# Side-chain replacements in a minibinder against a CXXC motif zinc-binding protein

The target was a eumetazoan CXXC motif containing zinc binding protein, or possibly one domain of it.

Target sequence: MGKTGLQLRATLENITNLRPVGEDFRWYLKMKCGNCGEISEKWQYLRLMDSAPLKGGRGSATMVQKCKLCSRENSIDILRDTIKPYNAEDSEKFKTIVEFECRGLEPVDFQPQAGFAAEGAESGTPFSEINLLEKDWNDYDEKIKESVGIYEVTHKFLKC

The site was a largely acidic surface of strands and loops, with two tyrosines available for packing. The binder had 63 residues in three helices.

Starting binder: QPGMNLAQLVRHFRRAFRQMRGGSREARMAFLAQFAQALRRYVAKNPGREEQDRRELAEYRRQ

The predicted pose of the binder on its target:
Amino acid sequence: MGKTGLQLRATLENITNLRPVGEDFRWYLKMKCGNCGEISEKWQYLRLMDSAPLKGGRGSATMVQKCKLCSRENSIDILRDTIKPYNAEDSEKFKTIVEFECRGLEPVDFQPQAGFAAEGAESGTPFSEINLLEKDWNDYDEKIKESVGIYEVTHKFLKC
Amino acid sequence: QPGMNLAQLVRHFRRAFRQMRGGSREARMAFLAQFAQALRRYVAKNPGREEQDRRELAEYRRQ
């Protein structure tokens, strides 16, 4: 059992407070079994709203999954209180935006998709339904009459 | 094409920037600066279009 942080890095143009929105936001991950090393072939996703019971009445986790190779029951939790925005001052730096409590499921890849929101850095102009699948996004901020954007989106994992 | 509105300019930029995905980071960042300048030029050349551009952007965002 242990914590793993997902760090995000992006170049921000006139944008701050980039964040996931909603309990149904999908954290798309590929995960490795900590016992045998099997890595999922497909993208799976976690949501704050999801829950599954742990074996033996030990409560619940966001996802519980039996490894298809070694049959070990593994689980992973999104730690709600660790979800943080990516702000203007974070631009071009890695910042932890969420942590997971891992019990045999180890995230090894992340794919950002839809469901992000942000605001104009100086203007507060709201932008919603931001999709980062292509690792970039841009728009226009009419308050400041300038472009806004999120570019060169990358990630890494850090064991805590 | 003359007559590209603001929403079309933003869409055109997004498409062009994505075509540069295999290029150097330096070239991609220079392209972002060029777009910012082009957008400022559009706004300067089109006084009085603010409300129409707002409506057209809102429509583009709904797609």

All structures and binding effects described here were computed and would need confirming by experiment. Each variant was built on the best design so far, the incumbent, and compared with it. Replaced residues always belong to the binder, and the partners they touched to the target.

1. The first variant had isoleucine in place of Phe13, which had no steady contact, and valine in place of Arg21, a loop residue salt-bridged to Glu134. The modelled interface deteriorated sharply, and the binder could not be placed reliably. Losing the charge pair or disturbing the binder's own packing may have been responsible.

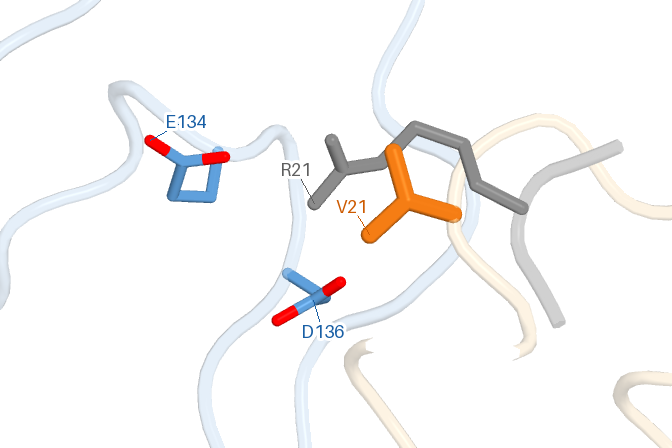
Valine (orange) in place of Arg21 (gray), overlaid on the incumbent's pose, with target Glu134 and Asp136 (blue). Here and below, any dashes link polar atoms that lie close in one sampled model; the text follows the consensus of the predictions, so the two can differ.

2. In helix 1, threonine went in place of Leu6, which lay against Tyr140, and lysine in place of Arg18, which touched Glu134 and paired with Asp136. The modelled interface deteriorated. Thr6 still met Tyr140, but Lys18 only grazed Glu134, suggesting that positive charge alone could not substitute for arginine's reach and broad head group.

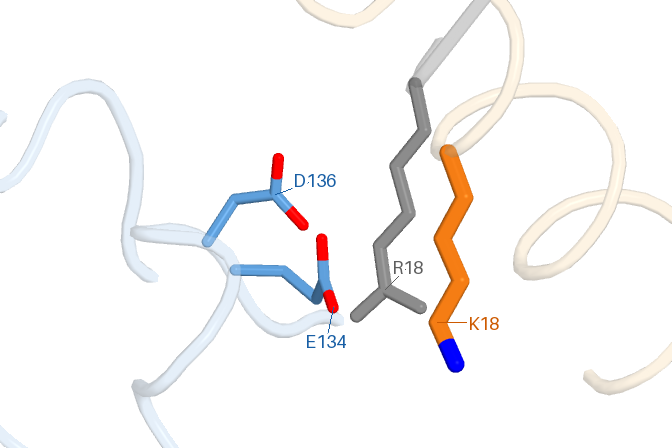
Lysine in place of Arg18, with target Glu134 and Asp136.

3. Serine went in place of Ala7, which had no regular partner, and valine in place of Leu39, which met Tyr140 and Ser147 from helix 2. The modelled interface improved greatly, and this became the incumbent. Ser7 stayed free and Val39 kept Tyr140. The binder shifted, pairing its Arg14 with Asp139 and bringing its Phe17 against Trp137 and Asn138. The smaller valine may have allowed this reseating, though its effect was not isolated.

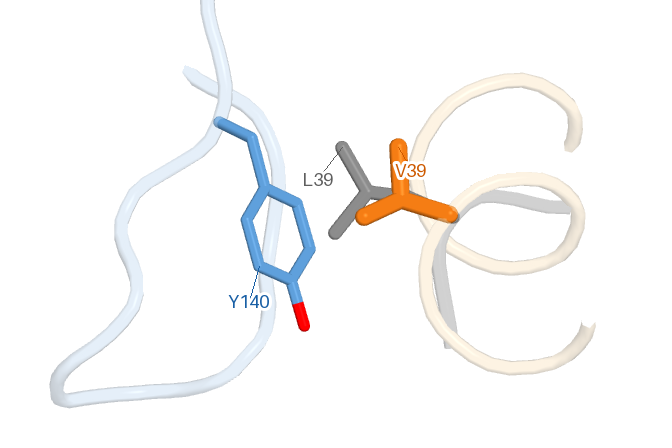
Valine in place of Leu39 beside target Tyr140, with the old binder overlaid on the new pose.

4. Next came glutamine in place of Arg25 and tyrosine in place of Arg61, whose salt bridges ran from helices 2 and 3 to Glu13 and Asp139 respectively. A large deterioration of the modelled interface followed, leaving no dependable pose. Removing two positive anchors probably suited this acidic surface poorly.

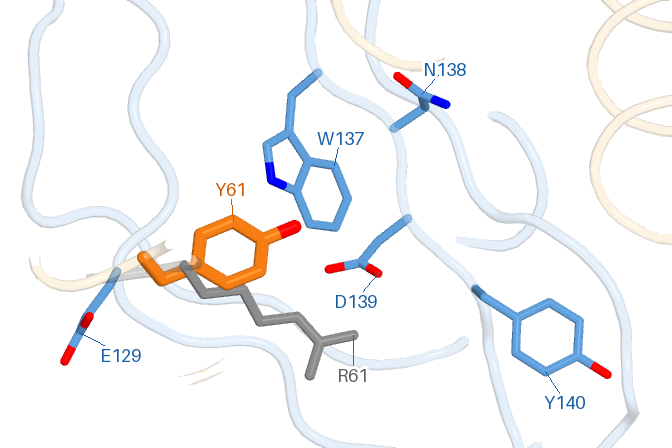
Tyrosine in place of Arg61, overlaid on the incumbent's pose, with target Glu129 and Trp137 through Tyr140.

5. This variant carried tyrosine in place of Phe17, which contacted Asp136, Trp137, Asn138 and Tyr151, and glutamine in place of Arg62, which brushed Glu129. The modelled interface deteriorated. Tyr17 kept Tyr151 and hydrogen-bonded to Glu152, but the pose moved and binder Arg14 and Arg25 lost salt bridges, perhaps outweighing the new bond.

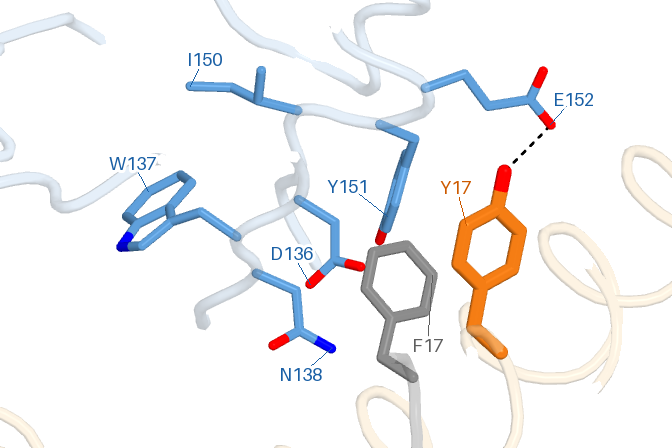
Tyrosine in place of Phe17, with target Asp136, Trp137, Asn138, Tyr151 and Glu152.

6. Helix 2 received lysine in place of Arg28, which touched Tyr151 and paired with Glu152, and arginine in place of Phe35, which lay against Asp139, Tyr140 and Ser147. The modelled interface deteriorated severely, and no convincing pose emerged. A long charged chain may have fitted badly where the ring had been, or lysine may have paired less well.

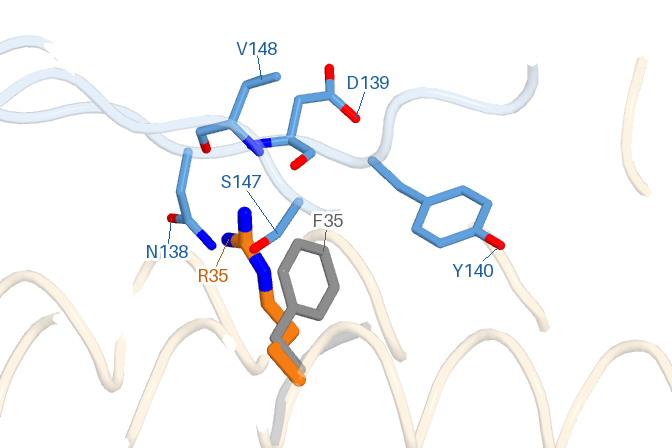
Arginine in place of Phe35, overlaid on the incumbent's pose, with target Asn138, Asp139, Tyr140 and Ser147.

7. Histidine in place of the same Phe35 came with glutamate in place of Lys45, which had no steady partner. The modelled interface improved, and both replacements were carried forward. His35 only skimmed Asn138 and Ser147, and Glu45 made no lasting contact. In a shifted pose, binder Leu6 met Tyr140 and binder Val10 gained a backbone hydrogen bond to Asn138, so the benefit may have been indirect.

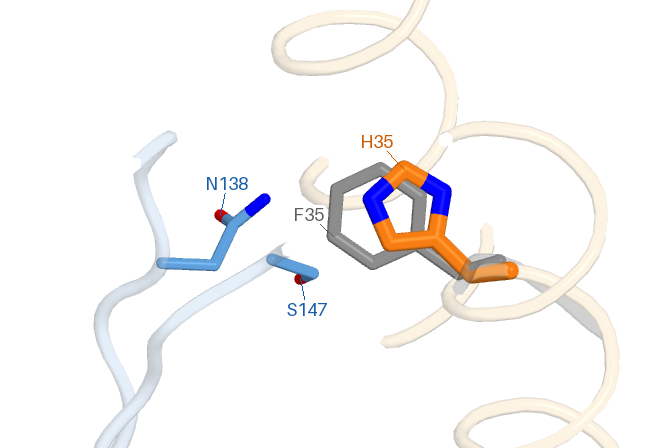
Histidine in place of Phe35 near target Asn138 and Ser147, with the old binder overlaid on the new pose.

8. Valine went in place of both Arg14, then hydrogen-bonded to the backbone and side chain of Asn138, and Glu50, which paired with Lys145 from helix 3. The modelled interface deteriorated markedly. Val14 scarcely reached Asp136 and Asn138, while Val50 settled against Tyr140 and Glu142. That packing apparently could not repay the lost polar bonds.

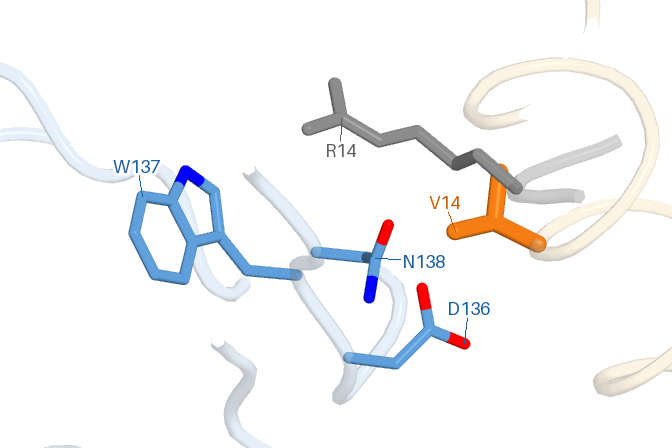
Valine in place of Arg14, with target Asp136, Trp137 and Asn138.

9. Helix 1 took leucine in place of Phe13, by now against Asn138 and Tyr151, and glutamate in place of Arg18, still engaged with Glu134 and Asp136. Here the modelled interface deteriorated. Leu13 retained both partners, whereas Glu18 held neither, making repulsion between carboxylates the likelier cause.

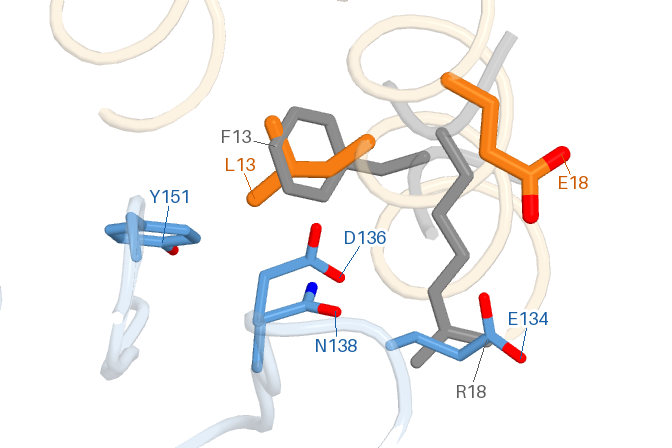
Leucine in place of Phe13 and glutamate in place of Arg18, with target Glu134, Asp136, Asn138 and Tyr151.

10. Tyrosine in place of Phe17, now touching Asp136 and Tyr151, was paired with glutamate in place of Ala58, which lacked a steady contact. The modelled interface was essentially unchanged, and the incumbent stayed. Tyr17 kept both partners and added a hydrogen bond to Glu152, which perhaps only repaid the cost of taking its hydroxyl out of water.

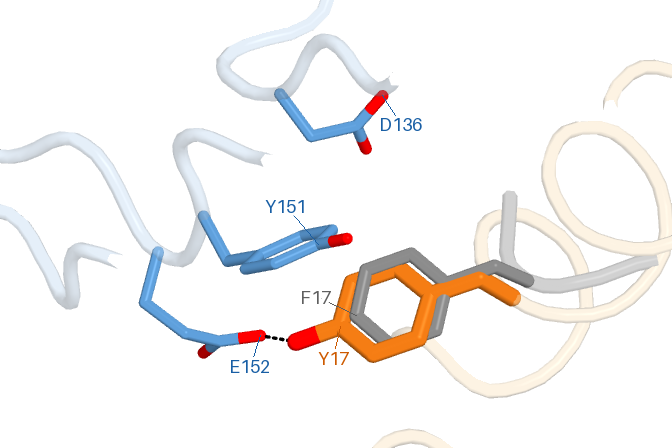
Tyrosine in place of Phe17, with target Asp136, Tyr151 and Glu152.

11. Serine went in place of Arg40, salt-bridged to Glu146, and tyrosine in place of Leu57, which rested on Tyr140 from helix 3. The modelled interface deteriorated greatly. Ser40 hardly reached Glu146, while Tyr57 kept Tyr140 and hydrogen-bonded to Asp139. The missing salt bridge and the bulkier ring could each have contributed.

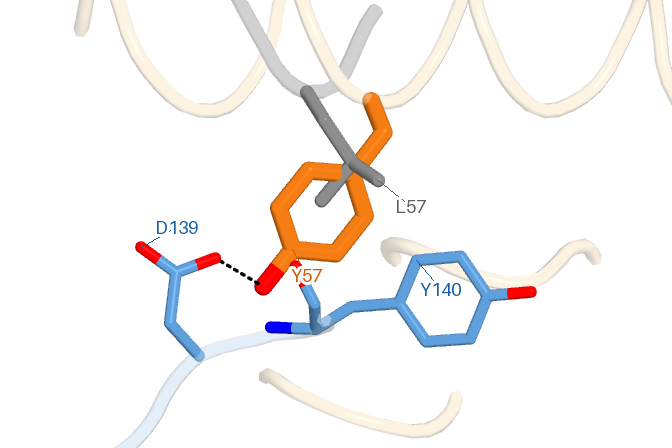
Tyrosine in place of Leu57, with target Asp139 and Tyr140.

12. Tyrosine in place of Leu57 recurred with histidine in place of Leu32, which contacted Glu13 and Tyr151. Again the modelled interface deteriorated steeply. His32 retained only Tyr151, and Tyr57 bonded to Asp139. Both Tyr57 variants lost the backbone bond from binder Val10 to Asn138, hinting that the larger ring disturbed the seating of helix 1.

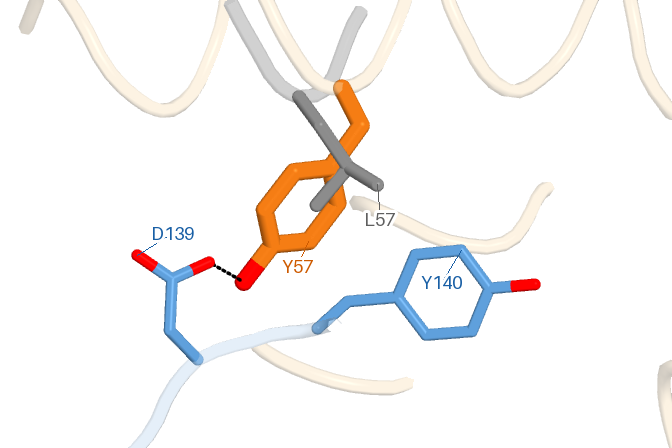
Tyrosine in place of Leu57, beside target Asp139 and Tyr140.

13. Glutamine in place of Leu6, a partner of Tyr140, accompanied tryptophan in place of Arg25, which hydrogen-bonded to Thr11 and paired with Glu92. The modelled interface deteriorated badly, with no trustworthy placement of the binder. Plausibly glutamine covered the tyrosine less well, while tryptophan could not supply the charge.

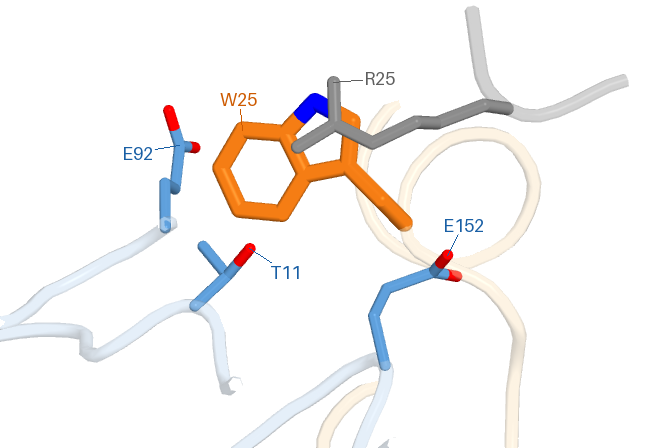
Tryptophan in place of Arg25, overlaid on the incumbent's pose, with target Thr11, Glu92 and Glu152.

14. Leucine went in place of Val10, which touched Asn138 and made the backbone bond to it, and glutamine in place of Ala16, which had no regular partner. The modelled interface improved, giving a new incumbent. Leu10 preserved those contacts and also reached Asp139, while Gln16 stayed free. Binder Arg14 exchanged its hydrogen bonds to Asn138 for a salt bridge to Glu134 and a bond to the Asp136 backbone. Fuller packing by leucine was a plausible cause, though it was not tested alone.

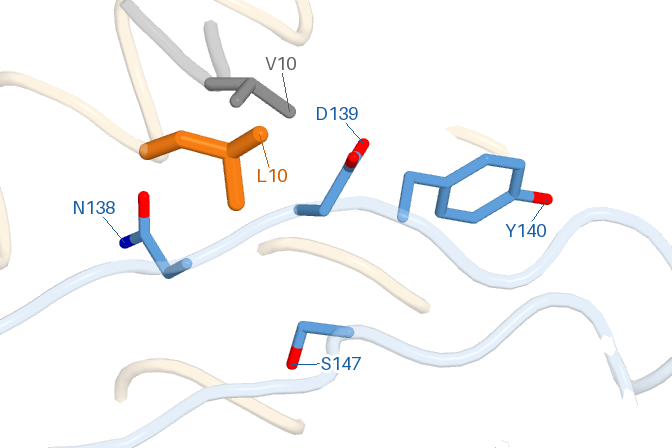
Leucine in place of Val10, with target Asn138, Asp139, Tyr140 and Ser147.

15. Methionine in place of Arg14, now paired with Glu134 and Asp136, came with phenylalanine in place of His35, which lightly touched Glu13, Asn138, Ser147 and Tyr151. The result was a deterioration of the modelled interface. Met14 lay along Asp136, Trp137, Asn138 and Tyr151, and Phe35 met Ser147. Nonpolar contact seemed an incomplete substitute for arginine's charge pairs.

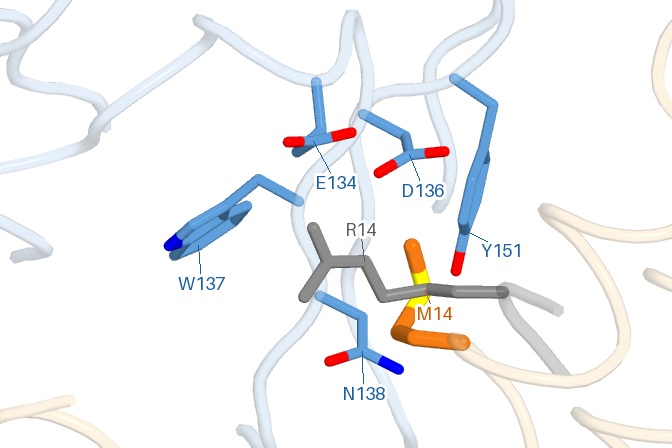
Methionine in place of Arg14, with target Glu134, Asp136, Trp137, Asn138 and Tyr151.

16. Glutamate went in place of Leu10, which sat against Asn138 and Asp139, and asparagine in place of Val39, which covered Tyr140 and Ser147. The modelled interface deteriorated drastically, and the pose became uncertain. Both packing residues had turned polar, and the new carboxylate was probably repelled by target Asp139.

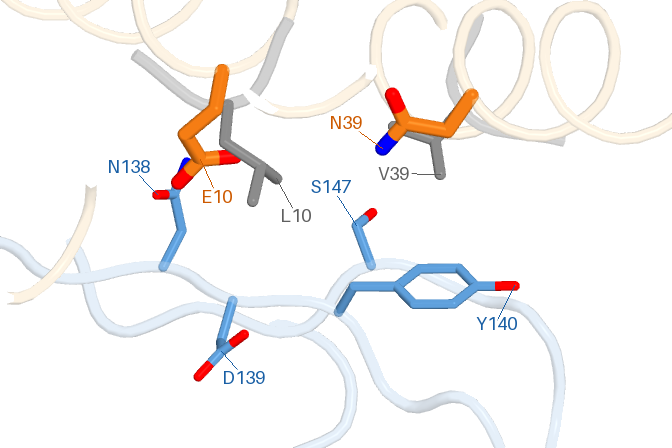
Glutamate in place of Leu10 and asparagine in place of Val39, overlaid on the incumbent's pose, with target Asn138, Asp139, Tyr140 and Ser147.

17. Histidine went in place of Arg18, salt-bridged to Glu134 and Asp136, and asparagine in place of Tyr60, hydrogen-bonded to Asn138 from helix 3. The modelled interface deteriorated. Neither new residue held a steady contact, presumably because both were too short.

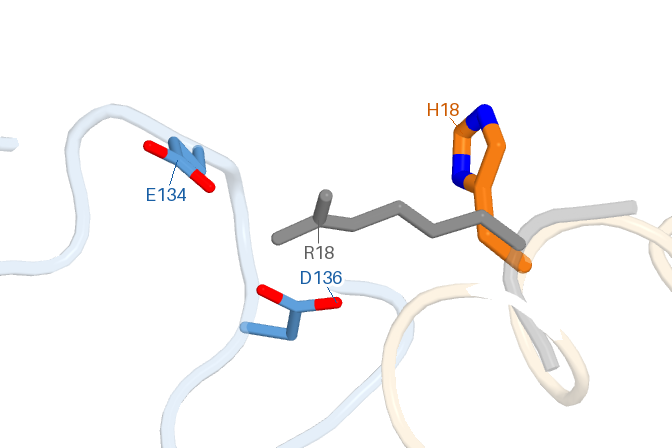
Histidine in place of Arg18, with target Glu134 and Asp136.

The best design was variant 14, whose confidently modelled interface was greatly improved over the start. It carried the new binder residues Ser7, Leu10, Gln16, His35, Val39 and Glu45.

Final binder: QPGMNLSQLLRHFRRQFRQMRGGSREARMAFLAQHAQAVRRYVAENPGREEQDRRELAEYRRQ

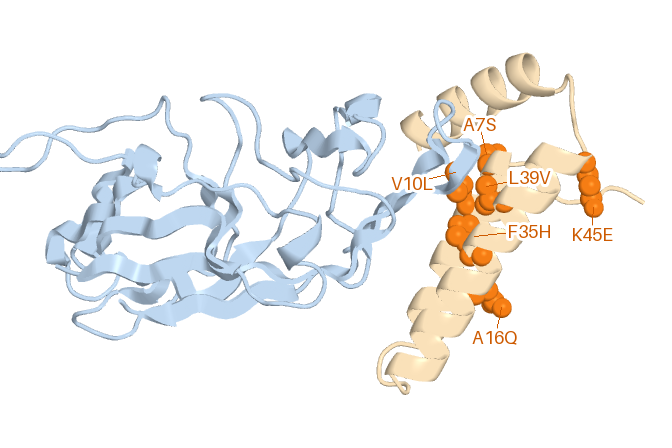
The final complex, with the target pale blue, the binder pale orange and side chains differing from the start as orange spheres.

The predictions favored hydrophobic cover for the target's two tyrosines, surrounded by arginines for its acids. Binder Leu6, Val39, Val43 and Leu57 covered target Tyr140, while binder Phe13, Phe17 and Leu32 covered target Tyr151. Binder Leu10 and Tyr60 held target Asn138, and a lightly engaged histidine suited position 35. Among the binder's arginines, Arg14 and Arg18 paired with Glu134 and Asp136, Arg25 with Glu92, Arg28 with Glu152, Arg40 with Glu146, Arg54 with Glu142 and Arg61 with Asp139.

Because replacements always came in pairs, preferences at single positions remain inferences. With that caution, the models favored keeping the interface arginines, with leucine at binder position 10 and valine at 39. They gave tyrosine at 17 no advantage, and disfavored acids at 10 or 18, polar residues at 6, 32 or 39, arginine at 35 and tyrosine at 57.